The target was (4S)-4-hydroxy-5-phosphonooxypentane-2,3-dione isomerase from Propionibacteriales.

Target sequence: MITTVCNVHVTDNGIEAFRAASLANAEASRNEPGVTRFDLLQQVDDPTRFILYEEYVDEAATQAHKTTPHYLTWREAVAELMATPRVTYSFGDKL

Starting antibody Fv, numbered sequentially along each chain: VH: QVELVQSGAEVKKPGESLKISCKGSGYNFTFFPLGWVRQAPGKGLEWMGIIIIIFDDTRYSPSFQGQVTISADKSISTAYLQWSSLKASDTAMYYCATGNDDKSALEYWGQGTLVTVSS VL: DIALTQPASVSGSPGQSITISCTGTSSTGKKLLDVSWYQQHPGKAPKLMIYDARFRASGVSNRFSGSKSGNTASLTISGLQAEDEADYYCSSLLALKTSFVFGGGTKLTVL

Modelled complex:
Amino acid sequence: MITTVCNVHVTDNGIEAFRAASLANAEASRNEPGVTRFDLLQQVDDPTRFILYEEYVDEAATQAHKTTPHYLTWREAVAELMATPRVTYSFGDKL
Amino acid sequence: QVELVQSGAEVKKPGESLKISCKGSGYNFTFFPLGWVRQAPGKGLEWMGIIIIIFDDTRYSPSFQGQVTISADKSISTAYLQWSSLKASDTAMYYCATGNDDKSALEYWGQGTLVTVSS
Amino acid sequence: DIALTQPASVSGSPGQSITISCTGTSSTGKKLLDVSWYQQHPGKAPKLMIYDARFRASGVSNRFSGSKSGNTASLTISGLQAEDEADYYCSSLLALKTSFVFGGGTKLTVL
């Protein structure tokens, strides 16, 4: 099992667009056979900050996700909304 | 630290076969796709294609489809670029490159392999 | 598919700012996405300078900056120095990481 945590910081004007695009991506991503969880979290005290919390059956599933049309659509939609570069951390099995 | 080390320079004749290599270290070789870039003498960079190593899935730019074979051996963290029959126009520098998925960019490059094909 | 057009050459004097353009054109209306900039000195492998149109790669001087407006990306080098003399390439990654393309390159001369 692979868990990924993607840290996102959007522009002030990008909050609603990022939320909408990322909810659509999350819904489509949950239909992928290798995806066991795909959540969008918004920080309580800073609405410009989000986490994409993702769980995959294995490393192959993480790469398969990045080839999907819904992922590529999401990449295009959010590219100009980033205030800072996204940073993704990958983790093994839950302890 | 991430390192890509390519095989040495080659001098070949037209019609000969060739297989050059790119060995990755300091990262999970199977987790990141690896690409090949050509640069003819005095010319710009040309994308040749990519291998998605974990799937053994190779994708070529249209200009190189059927011209070369890209492959990898996960057990020795090595990717390959191969010709069955070299042409003089294959004379170029060949780079392998890879990068972090978050950046969607070629952050790490091999030192290059010069291939010279002459009569 | 998208094609990337760069000027063949640009020049500047030490201390000046210069800008290199990269314009994407597509017969199918594809957008310029995932723009990167690479610096190449003679006999050396390319070096990533800018990714995602605007973010500097690790260890790259803050004299280098990037931007994008519509289908044109720009690399700006401020405080031009002799060591900046090199070839510069833009790139774009299109769908499925299999549609990577380079611009024709720009030779920067520092006078």
């Amino acid at each position: 099992m692979i868990t990924t945590v993607c840290n996102v910081h959007v522009t002030d004007n990008g909050i609603e667009a990022f939320r909408a695009a990322s909810l659509a991506n999350a819904e489509a991503s949950r239909n992928e056979p290798g995806v066991t969880r795909f959540d969008l979290l918004q920080q309580v005290d800073d609405p410009t900050r989000f986490i994409l919390y993702e769980e995959y059956v294995d490393e192959a599933a993480t790469q398969a996700h990045k080839t999907t049309p819904h992922y590529l659509t999401w990449r295009e939609a959010v590219a100009e909304l980033m205030a800072t570069p996204r940073v993704t951390y990958s983790f093994g099995d839950k302890l | 630290q991430v390192e890509l080390v390519q095989s040495g320079a080659e001098v070949k004749k037209p019609g000969e076969s060739l297989k050059i290599s790119c060995k990755g270290s300091g990262y999970n070789f199977t987790f990141f796709p690896l690409g090949w870039v050509r640069q003819a003498p005095g010319k710009g960079l040309e994308w040749m294609g990519i291998i998605i190593i974990i799937f053994d899935d190779t994708r070529y730019s249209p200009s190189f489809q059927g011209q070369v074979t890209i492959s990898a051996d996960k057990s020795i963290s090595t990717a390959y670029l191969q010709w069955s029959s070299l042409k003089a126009s294959d004379t170029a520098m060949y780079y392998c490159a890879t990068g972090n998925d978050d950046k969607s960019a070629l952050e790490y490059w091999g030192q290059g392999t010069l291939v010279t094909v002459s009569s | 598919d998208i094609a990337l057009t760069q000027p063949a050459s640009v020049s500047g004097s030490p201390g000046q700012s210069i800008t290199i353009s990269c314009t994407g054109t597509s017969s199918t209306g594809k957008k310029l996405l995932d723009v990167s900039w690479y610096q190449q000195h003679p006999g050396k492998a390319p070096k990533l300078m800018i990714y995602d149109a605007r973010f500097r790669a690790s260890g790259v001087s803050n004299r280098f900056s990037g931007s994008k407006s519509g289908n044109t990306a720009s690399l700006t080098i401020s405080g031009l120095q002799a060591e900046d003399e090199a070839d510069y390439y833009c790139s774009s990654l299109l769908a499925l990481k299999t549609s990577f393309v380079f611009g024709g390159g720009t030779k920067l001369t520092v006078l």

All structures and binding effects described here were computed, and none was measured.

The first step made the light-chain change D34F in CDR-L1, where Asp34 formed a salt bridge with Arg75 on a target helix. The variant was predicted to bind far better and became the running best. Phe34 lay against target Arg75 and Ala79, while heavy-chain Asp101 gained a hydrogen bond to target Tyr71 and heavy-chain Asp102 a salt bridge to target Arg86. The ring probably gained more by covering the arginine and the nearby alanine than the aspartate had by pairing charges.

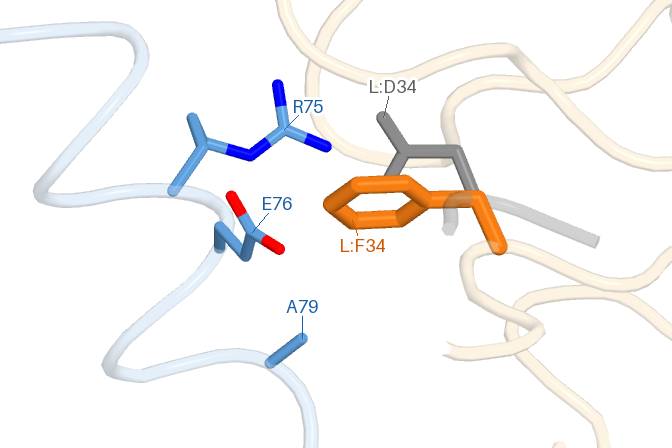
Light-chain D34F is shown with Arg75, Glu76 and Ala79, the old side chain in gray, the new one in orange and these target residues in blue. Here and below, any dashes link polar atoms that lie close in one sampled model; some don't hold up in repeat predictions, and the text doesn't count them.

Step 2 tried light-chain F34L, exchanging the ring that rested on target Arg75 and Ala79 for a smaller hydrophobic group. The modelled interaction got weaker, and Phe34 stayed. Leucine only grazed those two residues, and heavy-chain Asp101 lost its hydrogen bond to target Tyr71. Hydrophobicity alone seemed insufficient without the reach and flat face of the ring.

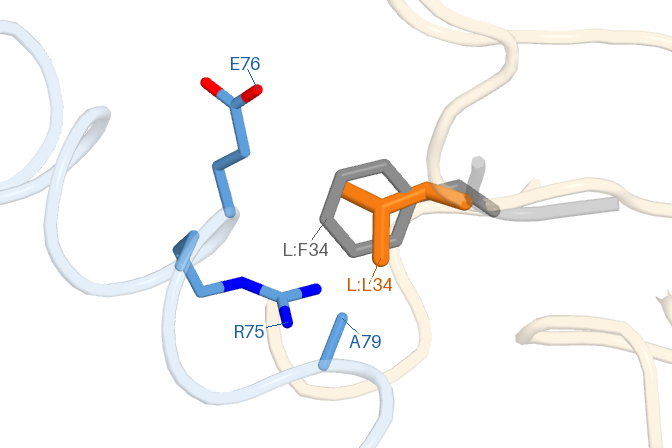
Light-chain F34L is shown with target Arg75, Glu76 and Ala79.

In step 3, heavy-chain F31S replaced a CDR-H1 residue that packed against target Glu59 and Gln63 and made a backbone hydrogen bond to the latter. This change was expected to enhance affinity and was carried forward. Ser31 kept the backbone bond and added a hydrogen bond to Glu59. A small hydroxyl-bearing side chain probably suited this polar patch, enough to outweigh hydrogen bonds lost from CDR-H3 to target Tyr71 and the backbone of target Thr88.

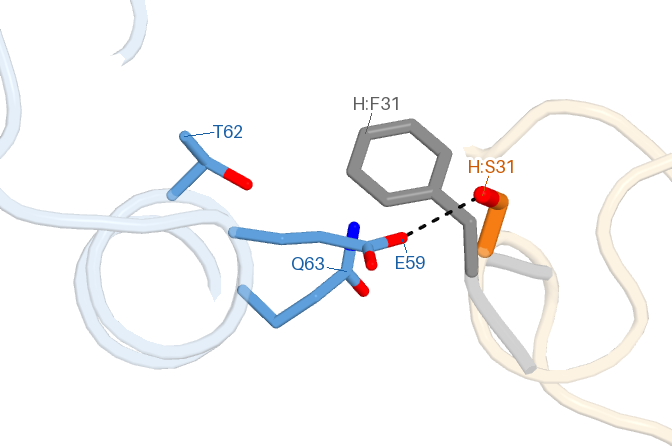
Heavy-chain F31S is shown with target Glu59, Thr62 and Gln63.

Light-chain Phe55, in CDR-L2, lay along Ala83, Thr84 and Pro85 of a target loop, and step 4 enlarged it with F55W. The variant was predicted to bind worse and was set aside. Tryptophan touched the same residues, but light-chain Arg54 lost its hydrogen bond to the backbone of target Ala79, and some heavy-chain contacts shifted. The larger ring may have disturbed its neighbours without reaching any new partner.

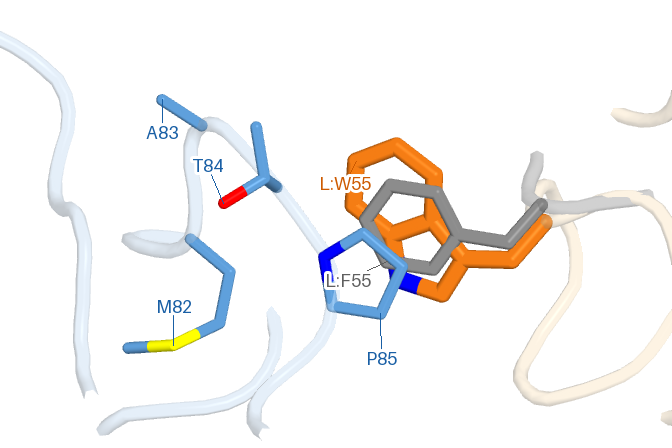
Light-chain F55W is shown with target Met82, Ala83, Thr84 and Pro85.

Step 5 combined heavy-chain I54D and D101V. Ile54 in CDR-H2 covered target Glu59, Ala60 and Gln63, while Asp101 in CDR-H3 leaned on target Lys66 and bonded through its backbone to target Arg75. The pair was predicted to weaken binding greatly, and neither change was kept. Val101 preserved both contacts, but Asp54 engaged only Gln63, and heavy-chain Phe55 came away from target Ala60. Placing an acid near Glu59 and removing one beside Lys66 could both have been costly.

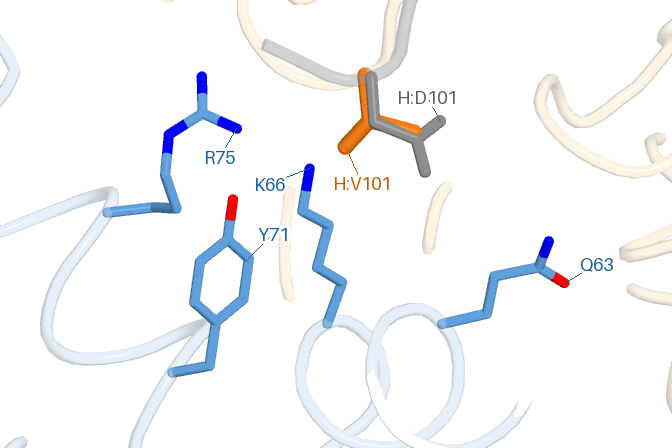
Heavy-chain D101V is shown with target Gln63, Lys66, Tyr71 and Arg75.

Step 6 made light-chain Y51N and L96W. The framework residue Tyr51 touched target Pro85, whereas Leu96 in CDR-L3 had no lasting contact. The modelled interaction got stronger, and both changes entered the running best. Asn51 made no steady contact, but Trp96 reached target Pro69 and Leu72 and hydrogen-bonded to target Glu76. CDR-H3 also gained contacts with target Arg75, Arg86 and Val87. The indole's new packing offered a plausible explanation, although neither change was tested alone.

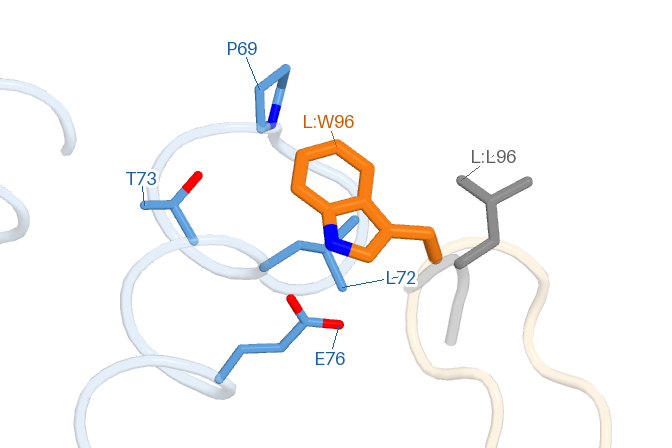
Light-chain L96W is shown with target Pro69, Leu72, Thr73 and Glu76.

Nearby, light-chain Thr98 had no regular partner on the target, and step 7 tried T98F. Predicted binding was essentially unchanged, so the running best kept threonine. Phe98 met target Thr67, but heavy-chain Asp101 lost its salt bridge to target Arg75, and light-chain Arg54 its bond to the backbone of target Ala79. The gain and the losses may have cancelled.

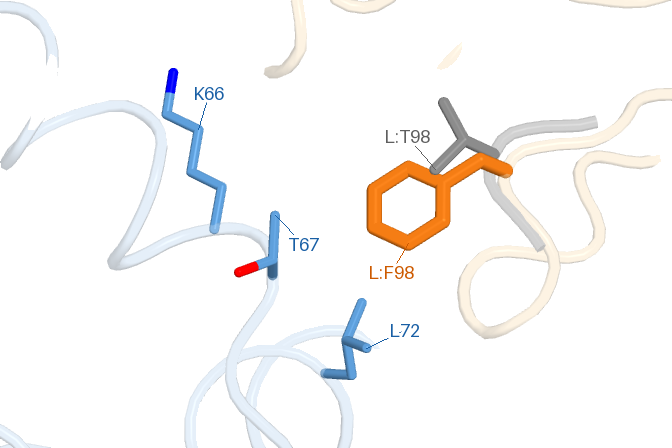
Light-chain T98F is shown with target Lys66, Thr67 and Leu72.

Step 8 altered CDR-H3 with heavy-chain D101Y and S104D. Asp101 formed salt bridges with target Lys66 and Arg75, and Ser104 hydrogen-bonded to the same arginine. Together the changes were expected to reduce affinity sharply, and they were dropped. Tyr101 lay against Lys66 and bonded to target Gln63, while Asp104 paired with Arg75. Light-chain Trp96, however, lost its hold on target Leu72 and Glu76. An acid at position 104 apparently could not make up for one placed between two positive charges, though either change might have done the harm.

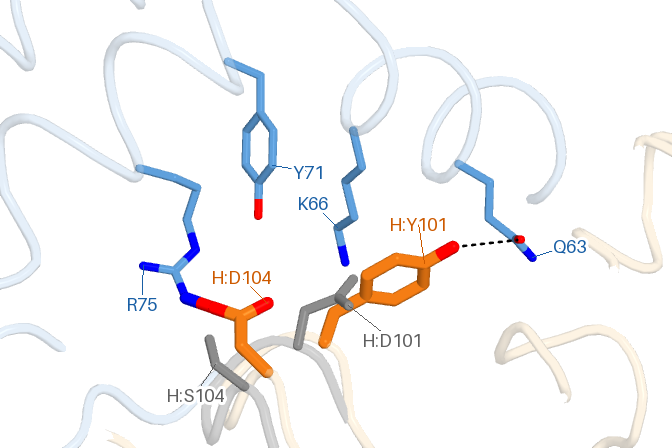
Heavy-chain D101Y and S104D are shown with target Gln63, Lys66, Tyr71 and Arg75.

In step 9, light-chain F55L replaced the ring that spanned the target loop from Met82 to Pro85. The variant was predicted to bind far worse, and Phe55 was retained. The complex could not be modelled with confidence, so the leucine's contacts were unknown. Taken with the tryptophan result, this suggested that the loop favored the particular size and shape of phenylalanine.

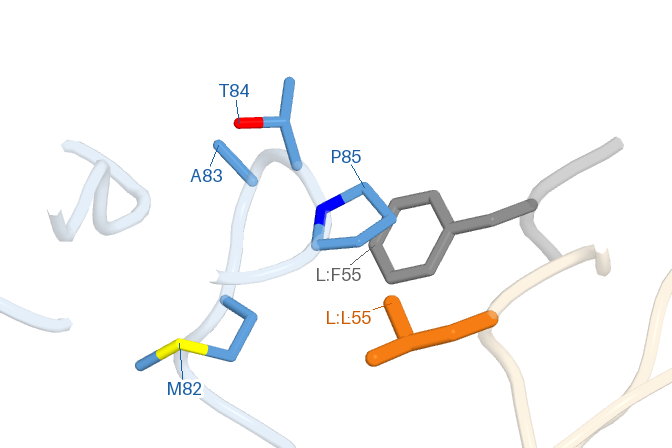
Light-chain F55L is shown with target Met82, Ala83, Thr84 and Pro85.

Step 10 paired heavy-chain N28D with heavy-chain F55W. Asn28 only brushed target Glu59, and this Phe55 rested on target Ala60, Gln63 and Ala64. The modelled interaction got much weaker, leaving the running best as it was. No reliable arrangement of the complex emerged. Repulsion from Glu59 and crowding against the helix were both possible, but there were no dependable contacts to support either idea.

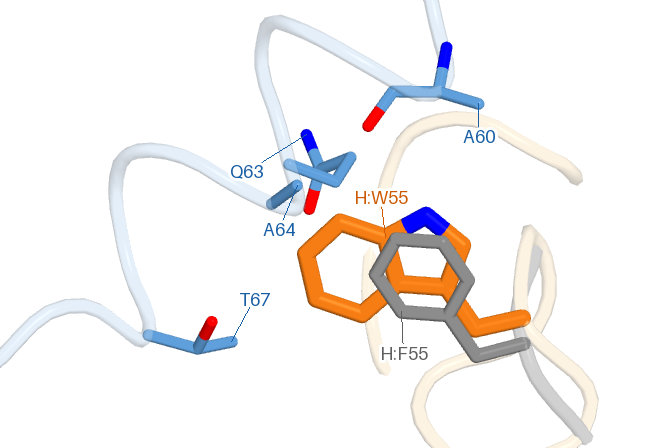
Heavy-chain F55W, laid onto the earlier design's pose, is shown with target Ala60, Gln63, Ala64 and Thr67.

Heavy-chain S104T and light-chain W96R made up step 11. Ser104 hydrogen-bonded to target Arg75, while Trp96 covered target Pro69 and Leu72 and bonded to target Glu76. The combination was predicted to weaken binding greatly and was discarded. Arg96 formed a salt bridge with Glu76 and a hydrogen bond to target Thr73 but left Pro69, and Thr104 scarcely reached Arg75. Target Lys66 lost heavy-chain Asp101 as a partner and sat near heavy-chain Lys103, a like charge. The new polar contacts probably could not repay the lost packing and the disturbance to CDR-H3.

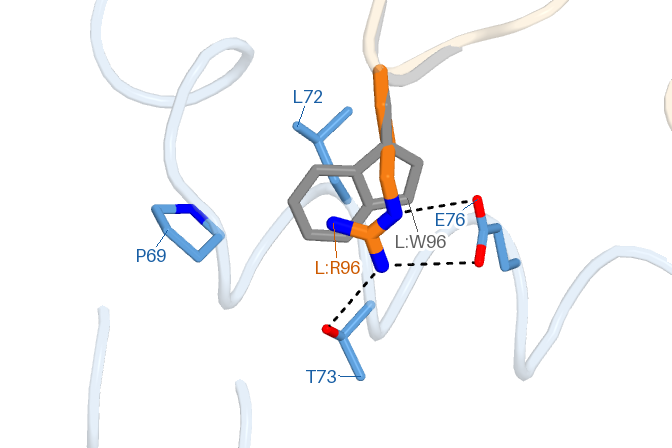
Light-chain W96R is shown with target Pro69, Leu72, Thr73 and Glu76.

Step 12 introduced heavy-chain D102N and light-chain L33Y. Asp102 lay along target Arg86, Val87 and Thr88, with a salt bridge to the arginine and hydrogen bonds to the threonine. Leu33 sat against target Glu76 and Glu80. This variant was predicted to bind far worse and was not kept. Its placement on the target was too uncertain to assign contacts. Neutralizing the aspartate would remove a salt bridge, but the bulk of the tyrosine could also have been responsible.

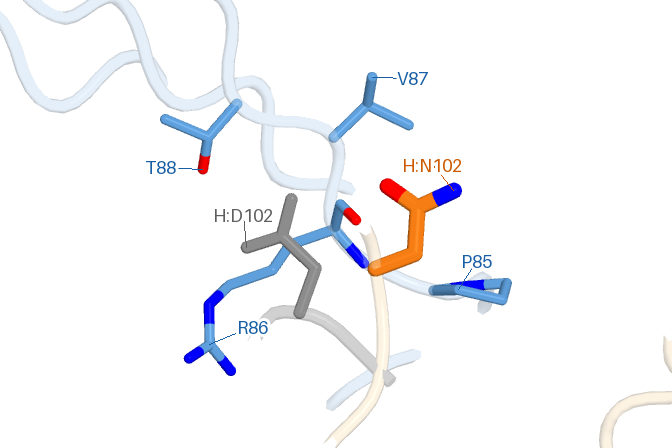
Heavy-chain D102N, laid onto the earlier design's pose, is shown with target Pro85, Arg86, Val87 and Thr88.

Step 13 joined heavy-chain F55L to light-chain T98F. Phe55 touched target Ala60, Gln63 and Ala64, and Thr98 still lacked a steady partner. The pair was predicted to strengthen binding, and the variant became the running best. Leu55 kept Ala60 and Gln63, heavy-chain Ile52 also settled against Gln63, and Phe98 reached target Leu72 as well as Thr67. Heavy-chain Asp101 gave up its packing on target Lys66 and its salt bridge to target Arg75. Because T98F alone had been neutral, the smaller leucine seemed to matter, either by itself or by letting Phe98 fit more closely.

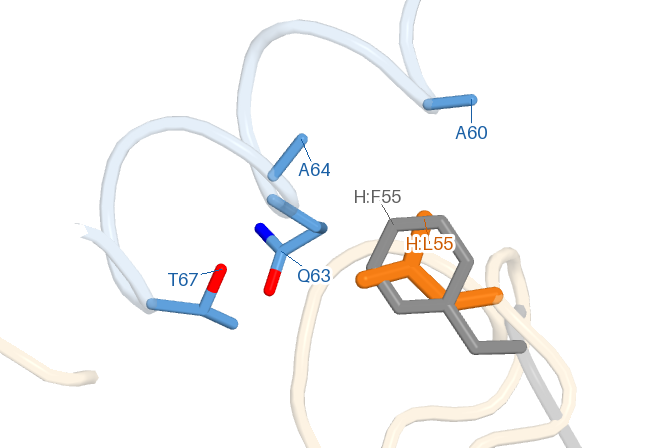
Heavy-chain F55L is shown with target Ala60, Gln63, Ala64 and Thr67.

In step 14, the changes were heavy-chain S31L and light-chain F34E. Ser31 hydrogen-bonded to target Glu59 and Gln63, and Phe34 covered target Arg75, Glu76 and Ala79. They were expected to reduce affinity greatly, and neither was adopted. Glu34 formed a salt bridge with Arg75 but no longer covered the other two residues. Leu31 made only glancing contact, and heavy-chain Asn28 and Thr30 lost their hydrogen bonds to Glu59. Both positions had returned to roughly their starting chemistry, which probably undid the earlier gains.

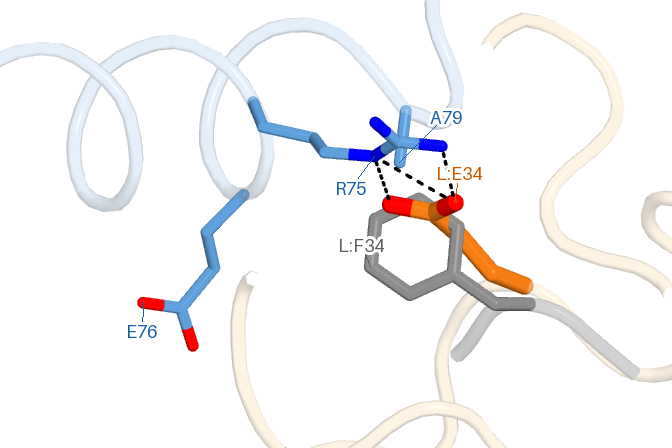
Light-chain F34E is shown with target Arg75, Glu76 and Ala79.

Light-chain Leu93 in CDR-L3 lay just within reach of target Arg75, and step 15 tried L93D. The modelled interaction got weaker, so leucine stayed. Asp93 made a salt bridge and a backbone hydrogen bond to Arg75, but heavy-chain Asp101 lost its own backbone bond to that residue, and light-chain Arg54 let go of target Ala79. The new acid may have competed for an arginine that was already engaged, while paying the cost of shedding water.

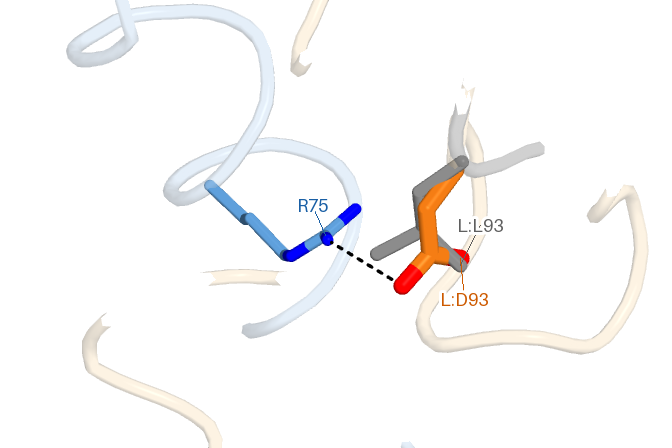
Light-chain L93D is shown with target Arg75.

Step 16 made light-chain F34Q and F55V, replacing the ring on target Arg75, Glu76 and Ala79 and the ring on target Met82 through Pro85. The variant was predicted to bind far worse, and both phenylalanines remained. Gln34 merely skimmed Ala79, Val55 held only Pro85, and CDR-H1 lost hydrogen bonds to target Glu59. Reduced packing was the likely cause, in keeping with the earlier single changes to leucine at both positions.

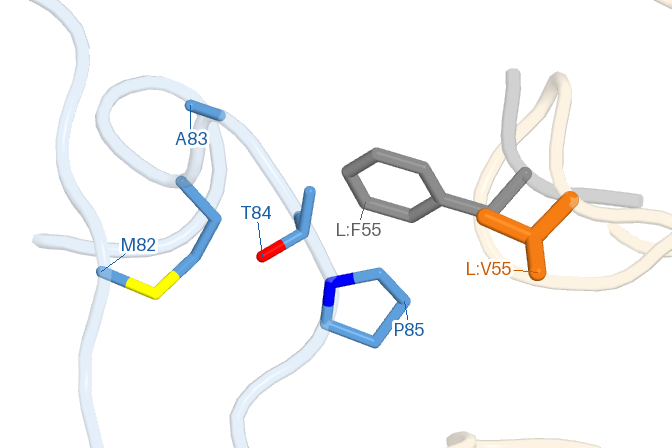
Light-chain F55V is shown with target Met82, Ala83, Thr84 and Pro85.

Step 17 combined heavy-chain S31E with light-chain R54N. Ser31 bonded to target Glu59 and Gln63, and Arg54 to the backbone of target Ala79 and Met82. Expected affinity stayed about the same, and the running best was unchanged. Glu31 kept the backbone bonds of serine but not its side-chain bond, and Asn54 had no lasting contact. The contacts did not explain why these losses, and an acid beside Glu59, were tolerated.

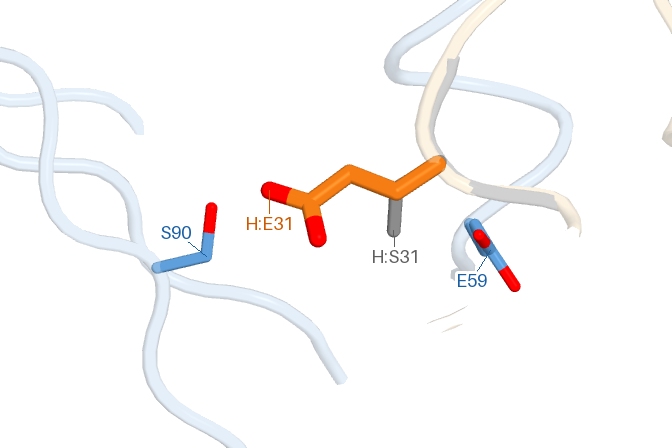
Heavy-chain S31E is shown with target Glu59 and Ser90.

The best design overall was that of step 13, which was predicted to bind far better than the start. It carried heavy-chain F31S and F55L and light-chain D34F, Y51N, L96W and T98F.

Final sequence: VH: QVELVQSGAEVKKPGESLKISCKGSGYNFTSFPLGWVRQAPGKGLEWMGIIIIILDDTRYSPSFQGQVTISADKSISTAYLQWSSLKASDTAMYYCATGNDDKSALEYWGQGTLVTVSS VL: DIALTQPASVSGSPGQSITISCTGTSSTGKKLLFVSWYQQHPGKAPKLMINDARFRASGVSNRFSGSKSGNTASLTISGLQAEDEADYYCSSLLAWKFSFVFGGGTKLTVL

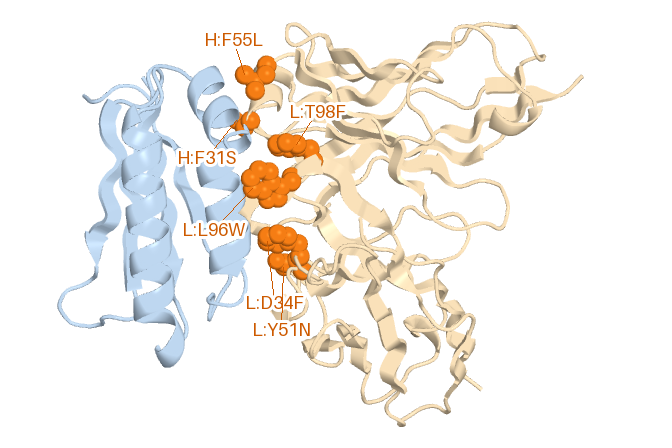
The final complex is shown with the target in pale blue, the binder in pale orange and the side chains that differ from the start as orange spheres.

Against this target, the predictions favored aromatic packing from the light chain: Phe34 over target Arg75, Glu76 and Ala79, and Phe55 along the target loop from Met82 to Pro85. Single changes supported both choices. Light-chain Trp96 and Phe98 extended the packing around target Leu72, although their support came from paired changes.

On the heavy chain, the predictions favored a polar residue such as serine at position 31 beside target Glu59, and the medium-sized hydrophobic Ile54 and Leu55 over target Ala60 and Gln63. They also favored keeping heavy-chain Asp101, Asp102 and Ser104 opposite target Lys66, Arg86 and Arg75, respectively, though these three were only ever changed in pairs with another change.

The predictions went against enlarging or shrinking light-chain Phe55, giving up the ring at light-chain position 34, and placing further acids around target Arg75. Acids at light-chain positions 34 and 93 and heavy-chain position 104 each formed a salt bridge with that arginine, yet in every comparison the design without the acid was predicted to bind better.